The target is a MoaD/ThiS family protein from a Candidatus Helarchaeota archaeon.

Target sequence: MATNDKSKKEGKVTVNVHFLGFSQDNVGVRDITISLEGLINLKDLLKELATKIGPKFHENVFDPHSGKLSDKNTIIINGRHYSALDGLETPLKSGDEISFFPPLGGGSF

Starting minibinder: SLSPEERERAKKRHKKLFDKELEKEKKKLSPAMIKQLQDLFDEYIEVHPELPDEVIKNVINIMLGPALQAAAENQ

A model of the two together, with the target as the first chain:
Amino acid sequence: MATNDKSKKEGKVTVNVHFLGFSQDNVGVRDITISLEGLINLKDLLKELATKIGPKFHENVFDPHSGKLSDKNTIIINGRHYSALDGLETPLKSGDEISFFPPLGGGSF
Amino acid sequence: SLSPEERERAKKRHKKLFDKELEKEKKKLSPAMIKQLQDLFDEYIEVHPELPDEVIKNVINIMLGPALQAAAENQ
């Protein structure tokens, strides 16, 4: 009998992350797949990205100590702006596509 | 997943949607901003060629709306 292994899916969430419009020197990766244990939200993903990428992510995107996202960066989850969802508390599921954009024109997004 | 040919057709369709929306607003935007928007959208559709047109239209609005607001406020 095929069994539902929701505990394995809920115990491991794998998402695809894309950095678009960033220079190589600002983030250092273009695409990265992240797997995390447990039920995760966008903030959990941001903390993991800070760990894996390091100071360039902290300096340009998200400060893991303060918990502050640079206000001028855009995060799109499956084609939706994160602020139109639950913001940093947006729950993530396996297969989610998360794209980061830097501010256009160096200014006000 | 999409074949290379299907990916190219999807990207062309999405780019036409973007160009249509951009054309409506180009007079309000600087050439530098237009170039940045075009480059950013090209990168986005390279990563997400399979997305439905309604989703792509929403992404276009996410890109254009703030750019238009910034342009208006800087005048």

All structures and outcomes here are computed predictions, with nothing measured in the laboratory.

## Candidate 1

The binder edits are M33->Q/I62->M. M33, in helix 2, rests on target L104, and I62, in helix 3, on target I76, R80 and H81. The candidate scores below the starting design, which remains the incumbent. Q33 shifts to target G105, M62 loses R80, and the binder's N58 drops its hydrogen bond to the target's G79 backbone. A flexible methionine may anchor this region less well, though either edit could be responsible.

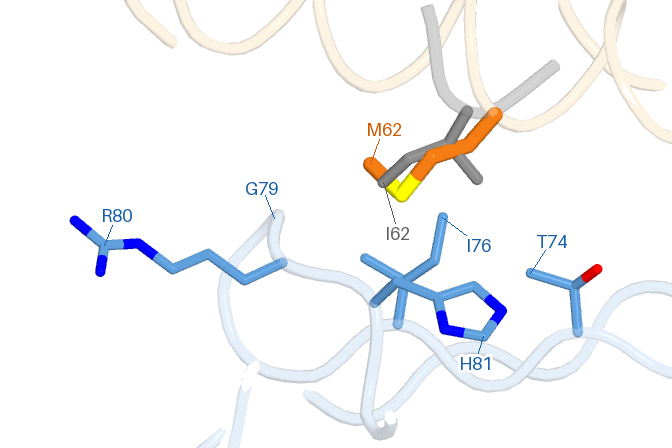
I62->M beside target T74, I76, G79, R80 and H81, with the old side chain gray, the new one orange and target residues blue. Dashes in these pictures mark polar contacts in a single prediction; a bond that most other predictions lack is treated as absent in the text.

## Candidate 2

M33->A/I62->L alters the same contacts, with target L104 and the I76 patch. The result is level with the incumbent, which stays. A33 only grazes target G105, and L62 keeps I76 and H81. Losing R80 is thus tolerable here, perhaps because N58 retains its hydrogen bond and the binder's Q36 gains one to the target's P103 backbone.

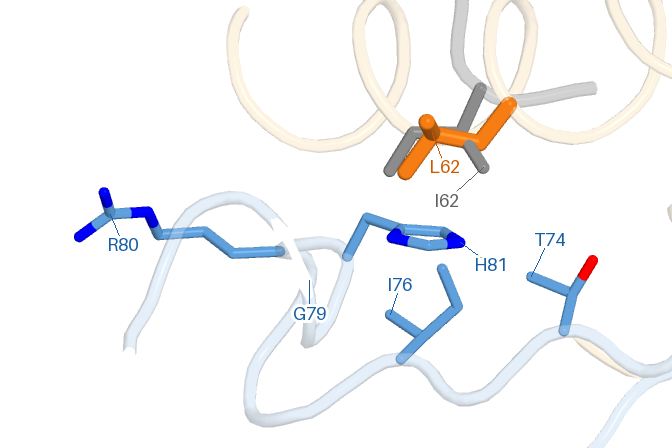
I62->L with target T74, I76, G79, R80 and H81.

## Candidate 3

In E43->Q/L51->Y, the helix 2 glutamate lies against target L20 and hydrogen-bonds to the G21 backbone, while the loop leucine has no lasting contact. This candidate scores far above the incumbent and replaces it. Q43 keeps both interactions, and Y51 brushes target N78, G79 and E97. Removing a charge beside a hydrophobic residue may lower the cost of shedding water, and tyrosine may extend the interface, but their contributions cannot be separated.

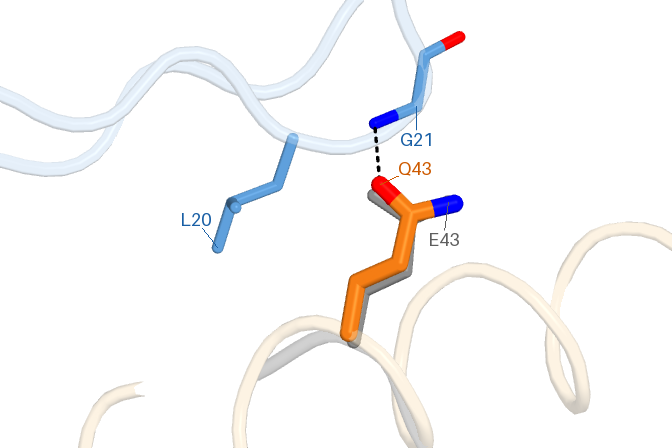
E43->Q beside target L20 and G21.

## Candidate 4

N58->K/M63->I changes two helix 3 residues, one bonded to the target's G79 backbone and the other lying on target F101. It scores far below the incumbent and is dropped. The model cannot place this binder reliably, so its contacts are unknown. Lysine may be a poor substitute for the short amide, or branched isoleucine may fit badly against the ring.

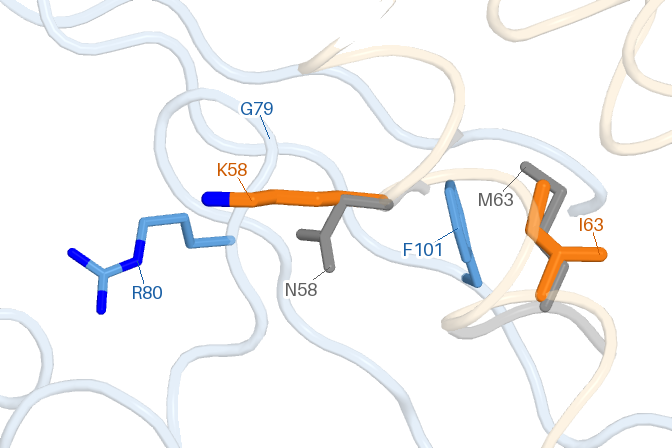
M63->I/N58->K overlaid on the earlier design's pose, with target G79, R80 and F101.

## Candidate 5

Next comes V47->I/P66->A. V47, in helix 2, contacts target H18, and P66, in helix 3, skims target L104. Scoring above the incumbent, the candidate takes its place. I47 stays on H18 and A66 lightly touches target T74, F101 and L104, although the binder's Y44 leaves F101. Isoleucine may fill the space better, and alanine restores a backbone NH that could steady the helix.

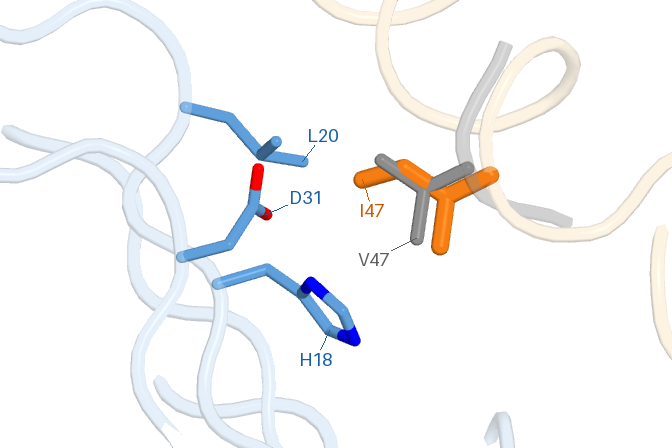
V47->I among target H18, L20 and D31.

## Candidate 6

R9->E/M63->L pairs a helix 1 position outside the interface with the methionine on target F101. The score is essentially unchanged, and the incumbent stands. E9 makes no contact and L63 still meets F101, suggesting that leucine supplies the hydrophobic surface this ring needs.

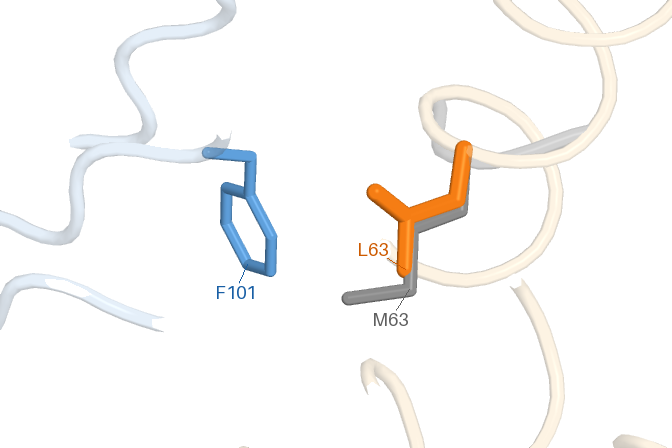
M63->L beside target F101.

## Candidate 7

Q43->M/V59->T replaces the glutamine engaging target L20 and G21 and the helix 3 valine covering target I76 and G79. The score falls far below the incumbent's. M43 touches both its partners but forfeits the hydrogen bond, while T59 keeps only I76. Both edits plausibly mismatch their surroundings, removing a polar partner from the target's backbone and setting a hydroxyl against a hydrophobic side chain.

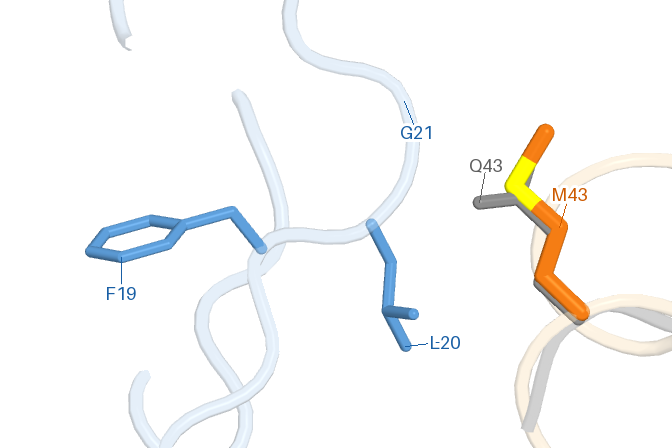
Q43->M with target F19, L20 and G21.

## Candidate 8

I47->T/A66->S puts hydroxyls where the binder meets target H18 and lightly touches T74, F101 and L104. This pair scores below the incumbent. T47 still contacts H18, and S66 settles against F101. Since contact persists, the cost may lie in burying polar groups or in the weaker helix preference of both new residues.

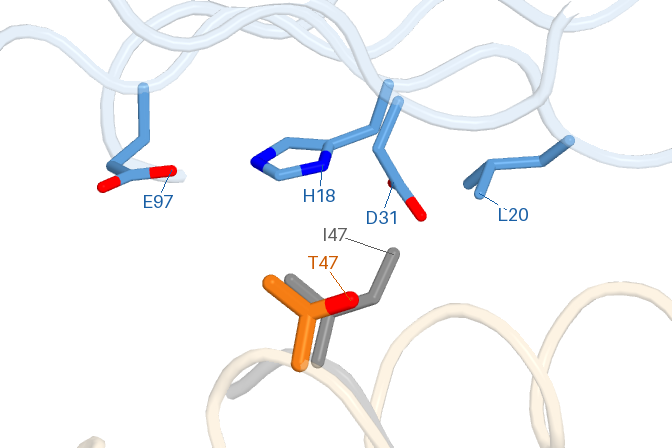
I47->T with target H18, L20, D31 and E97.

## Candidate 9

H14->F/A32->G edits residues in helices 1 and 2 that have no regular contact with the target. The candidate ties with the incumbent, which is retained. Neither replacement engages the target, which probably explains the lack of effect.

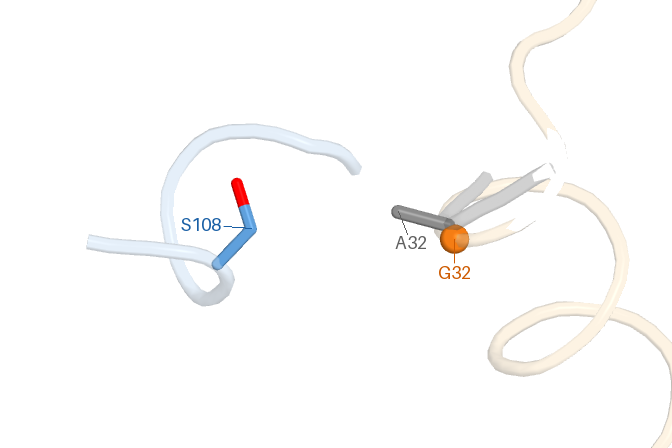
A32->G with target S108.

## Candidate 10

In L40->M/N74->Q, the helix 2 leucine spans target L20, F101 and L104, and the asparagine near the binder's end grazes target G105. The score barely moves, so neither edit is kept. Q74 makes no steady contact, and M40 holds F101 and L104 but loses L20. The binder's I47 now reaches L20 and its Y44 reaches F101, possibly compensating.

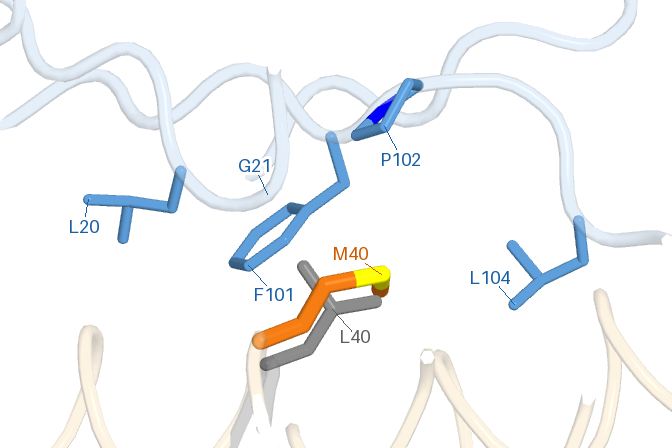
L40->M among target L20, G21, F101, P102 and L104.

## Candidate 11

A67->K/E73->D concerns two helix 3 residues: the alanine just reaches target L104, and the glutamate forms a salt bridge with target K72. The candidate scores below the incumbent. K67 lies against L104 and D73 preserves the bridge, so the contacts offer no clear explanation. A charge beside leucine or a shorter acid might carry a cost.

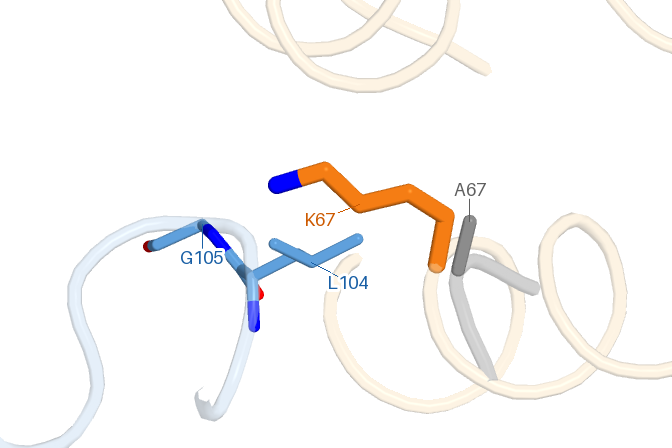
A67->K beside target L104 and G105.

## Candidate 12

S30->V/Q36->E changes a loop serine with no stable target contact and a helix 2 glutamine bonded to the target's G105 backbone. It scores far below the incumbent, and no dependable binding arrangement emerges. Glutamate cannot donate a hydrogen bond as glutamine does. Alternatively, S30 may cap the start of helix 2, a role valine cannot fill.

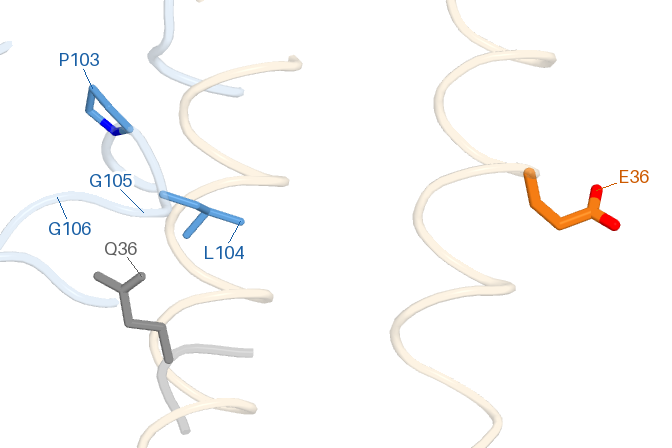
Q36->E overlaid on the earlier design's pose, with target P103, L104, G105 and G106.

## Candidate 13

With A32->T/H48->K, the alanine has no target partner, while the loop histidine leans on target E97. The outcome is about even, leaving the incumbent in place. Neither new residue holds a contact, so lysine forms no lasting salt bridge with E97. The histidine's contact may be dispensable, or offset by the binder's Q36 reaching target G106 and F109.

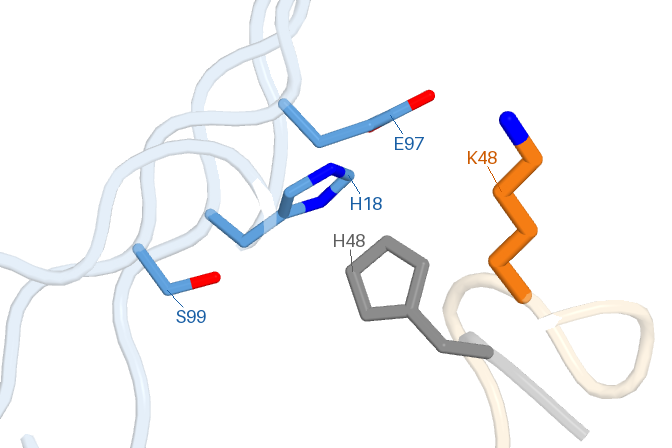
H48->K with target H18, E97 and S99.

## Candidate 14

S30->I/A70->I replaces the same loop serine and a helix 3 alanine that skims target L104. The candidate lands far below the incumbent, with its position on the target uncertain. Isoleucine at 70 may crowd L104. This is also the second large drop involving a branched hydrophobic residue at 30, consistent with a structural role for serine, though neither candidate isolates it.

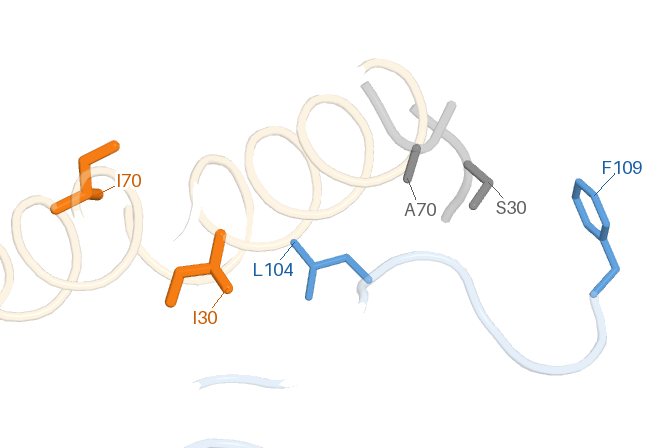
S30->I/A70->I overlaid on the earlier design's pose, with target L104 and F109.

## Candidate 15

Y51->G/I62->Y removes the ring brushing target N78, G79 and E97 and introduces one at the position covering target I76, R80 and H81. It scores far below the incumbent. G51 loses touch with the target, Y62 retains only H81, and the binder's N58 loses its hydrogen bond. Tyrosine may be too bulky at 62, and glycine may loosen the loop.

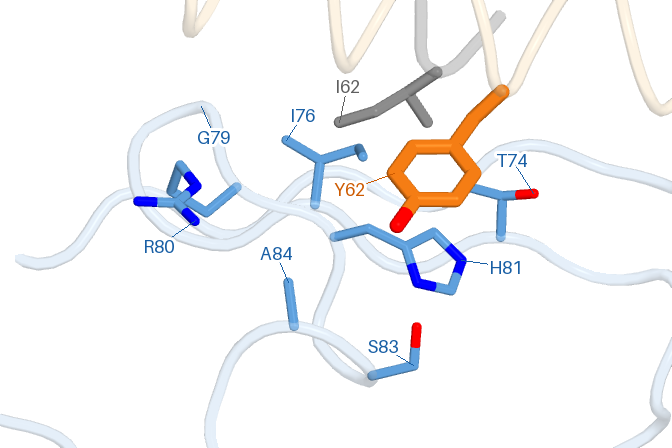
I62->Y with target T74, I76, G79, R80, H81, S83 and A84.

## Candidate 16

I47->V/I62->K restores the original valine at the contact with target H18 and again changes the residue over target I76, R80 and H81. The score drops far below the incumbent's. V47 keeps H18, but K62 holds only H81, and the binder's V59 also leaves I76. Valine was present in earlier incumbents, so lysine is the likelier main cause, uncovering I76 and bringing a positive charge near R80.

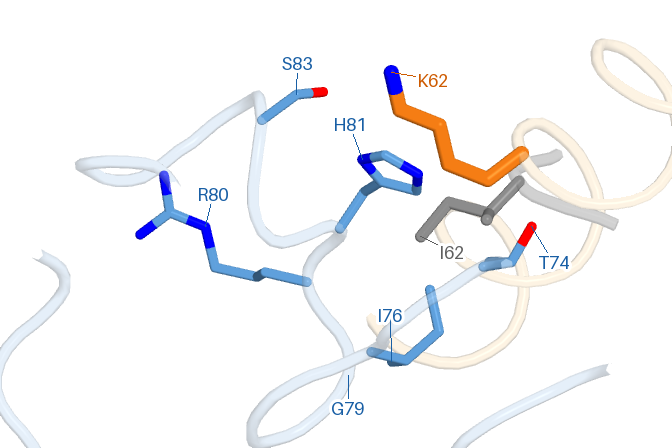
I62->K with target T74, I76, G79, R80, H81 and S83.

## Candidate 17

N58->W/V59->L enlarges the asparagine bonded to the target's G79 backbone and the valine over target I76 and G79. This candidate scores far below the incumbent. W58 lies on target R80 without the hydrogen bond, L59 shifts to target F101, and the binder's I62 loses R80. The added bulk probably disrupts a close fit around the G79 loop.

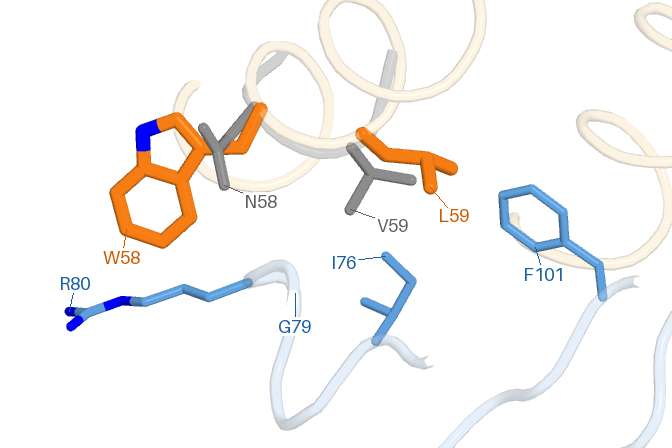
V59->L/N58->W with target I76, G79, R80 and F101.

## What the target asks of a binder

The best design is candidate 5, carrying E43->Q/V47->I/L51->Y/P66->A. It scores far above the starting design, and its interface is predicted with confidence.

Final sequence: SLSPEERERAKKRHKKLFDKELEKEKKKLSPAMIKQLQDLFDQYIEIHPEYPDEVIKNVINIMLGAALQAAAENQ

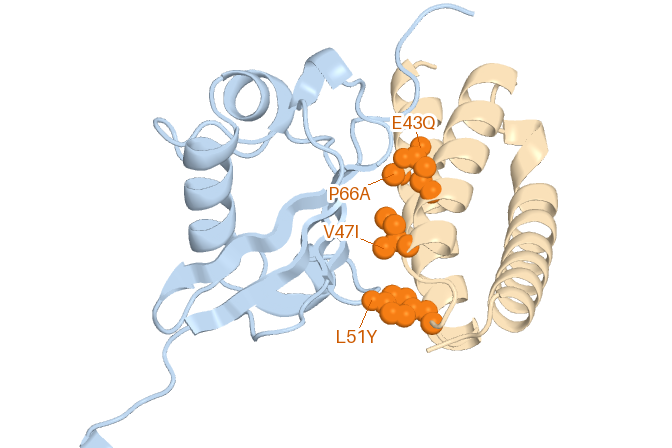
The final complex, with the target pale blue, the binder pale orange and side chains that differ from the start as orange spheres.

Because edits come in pairs, preferences at single positions remain inferences. The predictions favor hydrophobic cover from helices 2 and 3 over target L20, I76, F101 and L104. On the binder, that means leucine or methionine at 40 and 63, valine at 59 and isoleucine or leucine at 62, with isoleucine at 47 against target H18. Y44 also covers target L20 but is never varied.

Around this core, the predictions favor neutral amides that hydrogen-bond to the target's backbone: Q36 to G105, Q43 to G21 and N58 to G79. The binder's E73 pairs with target K72, and Y51 and A66 each arrive with a gain despite their light contacts. Binder positions 9, 14, 32, 33, 48 and 74 appear more tolerant.

The changes to avoid, on these predictions, are replacing those three amides, putting lysine or tyrosine at 62, adding hydroxyls at 47, 59 or 66, enlarging residues 58, 59, 67 or 70, and exchanging S30 for a branched hydrophobic residue.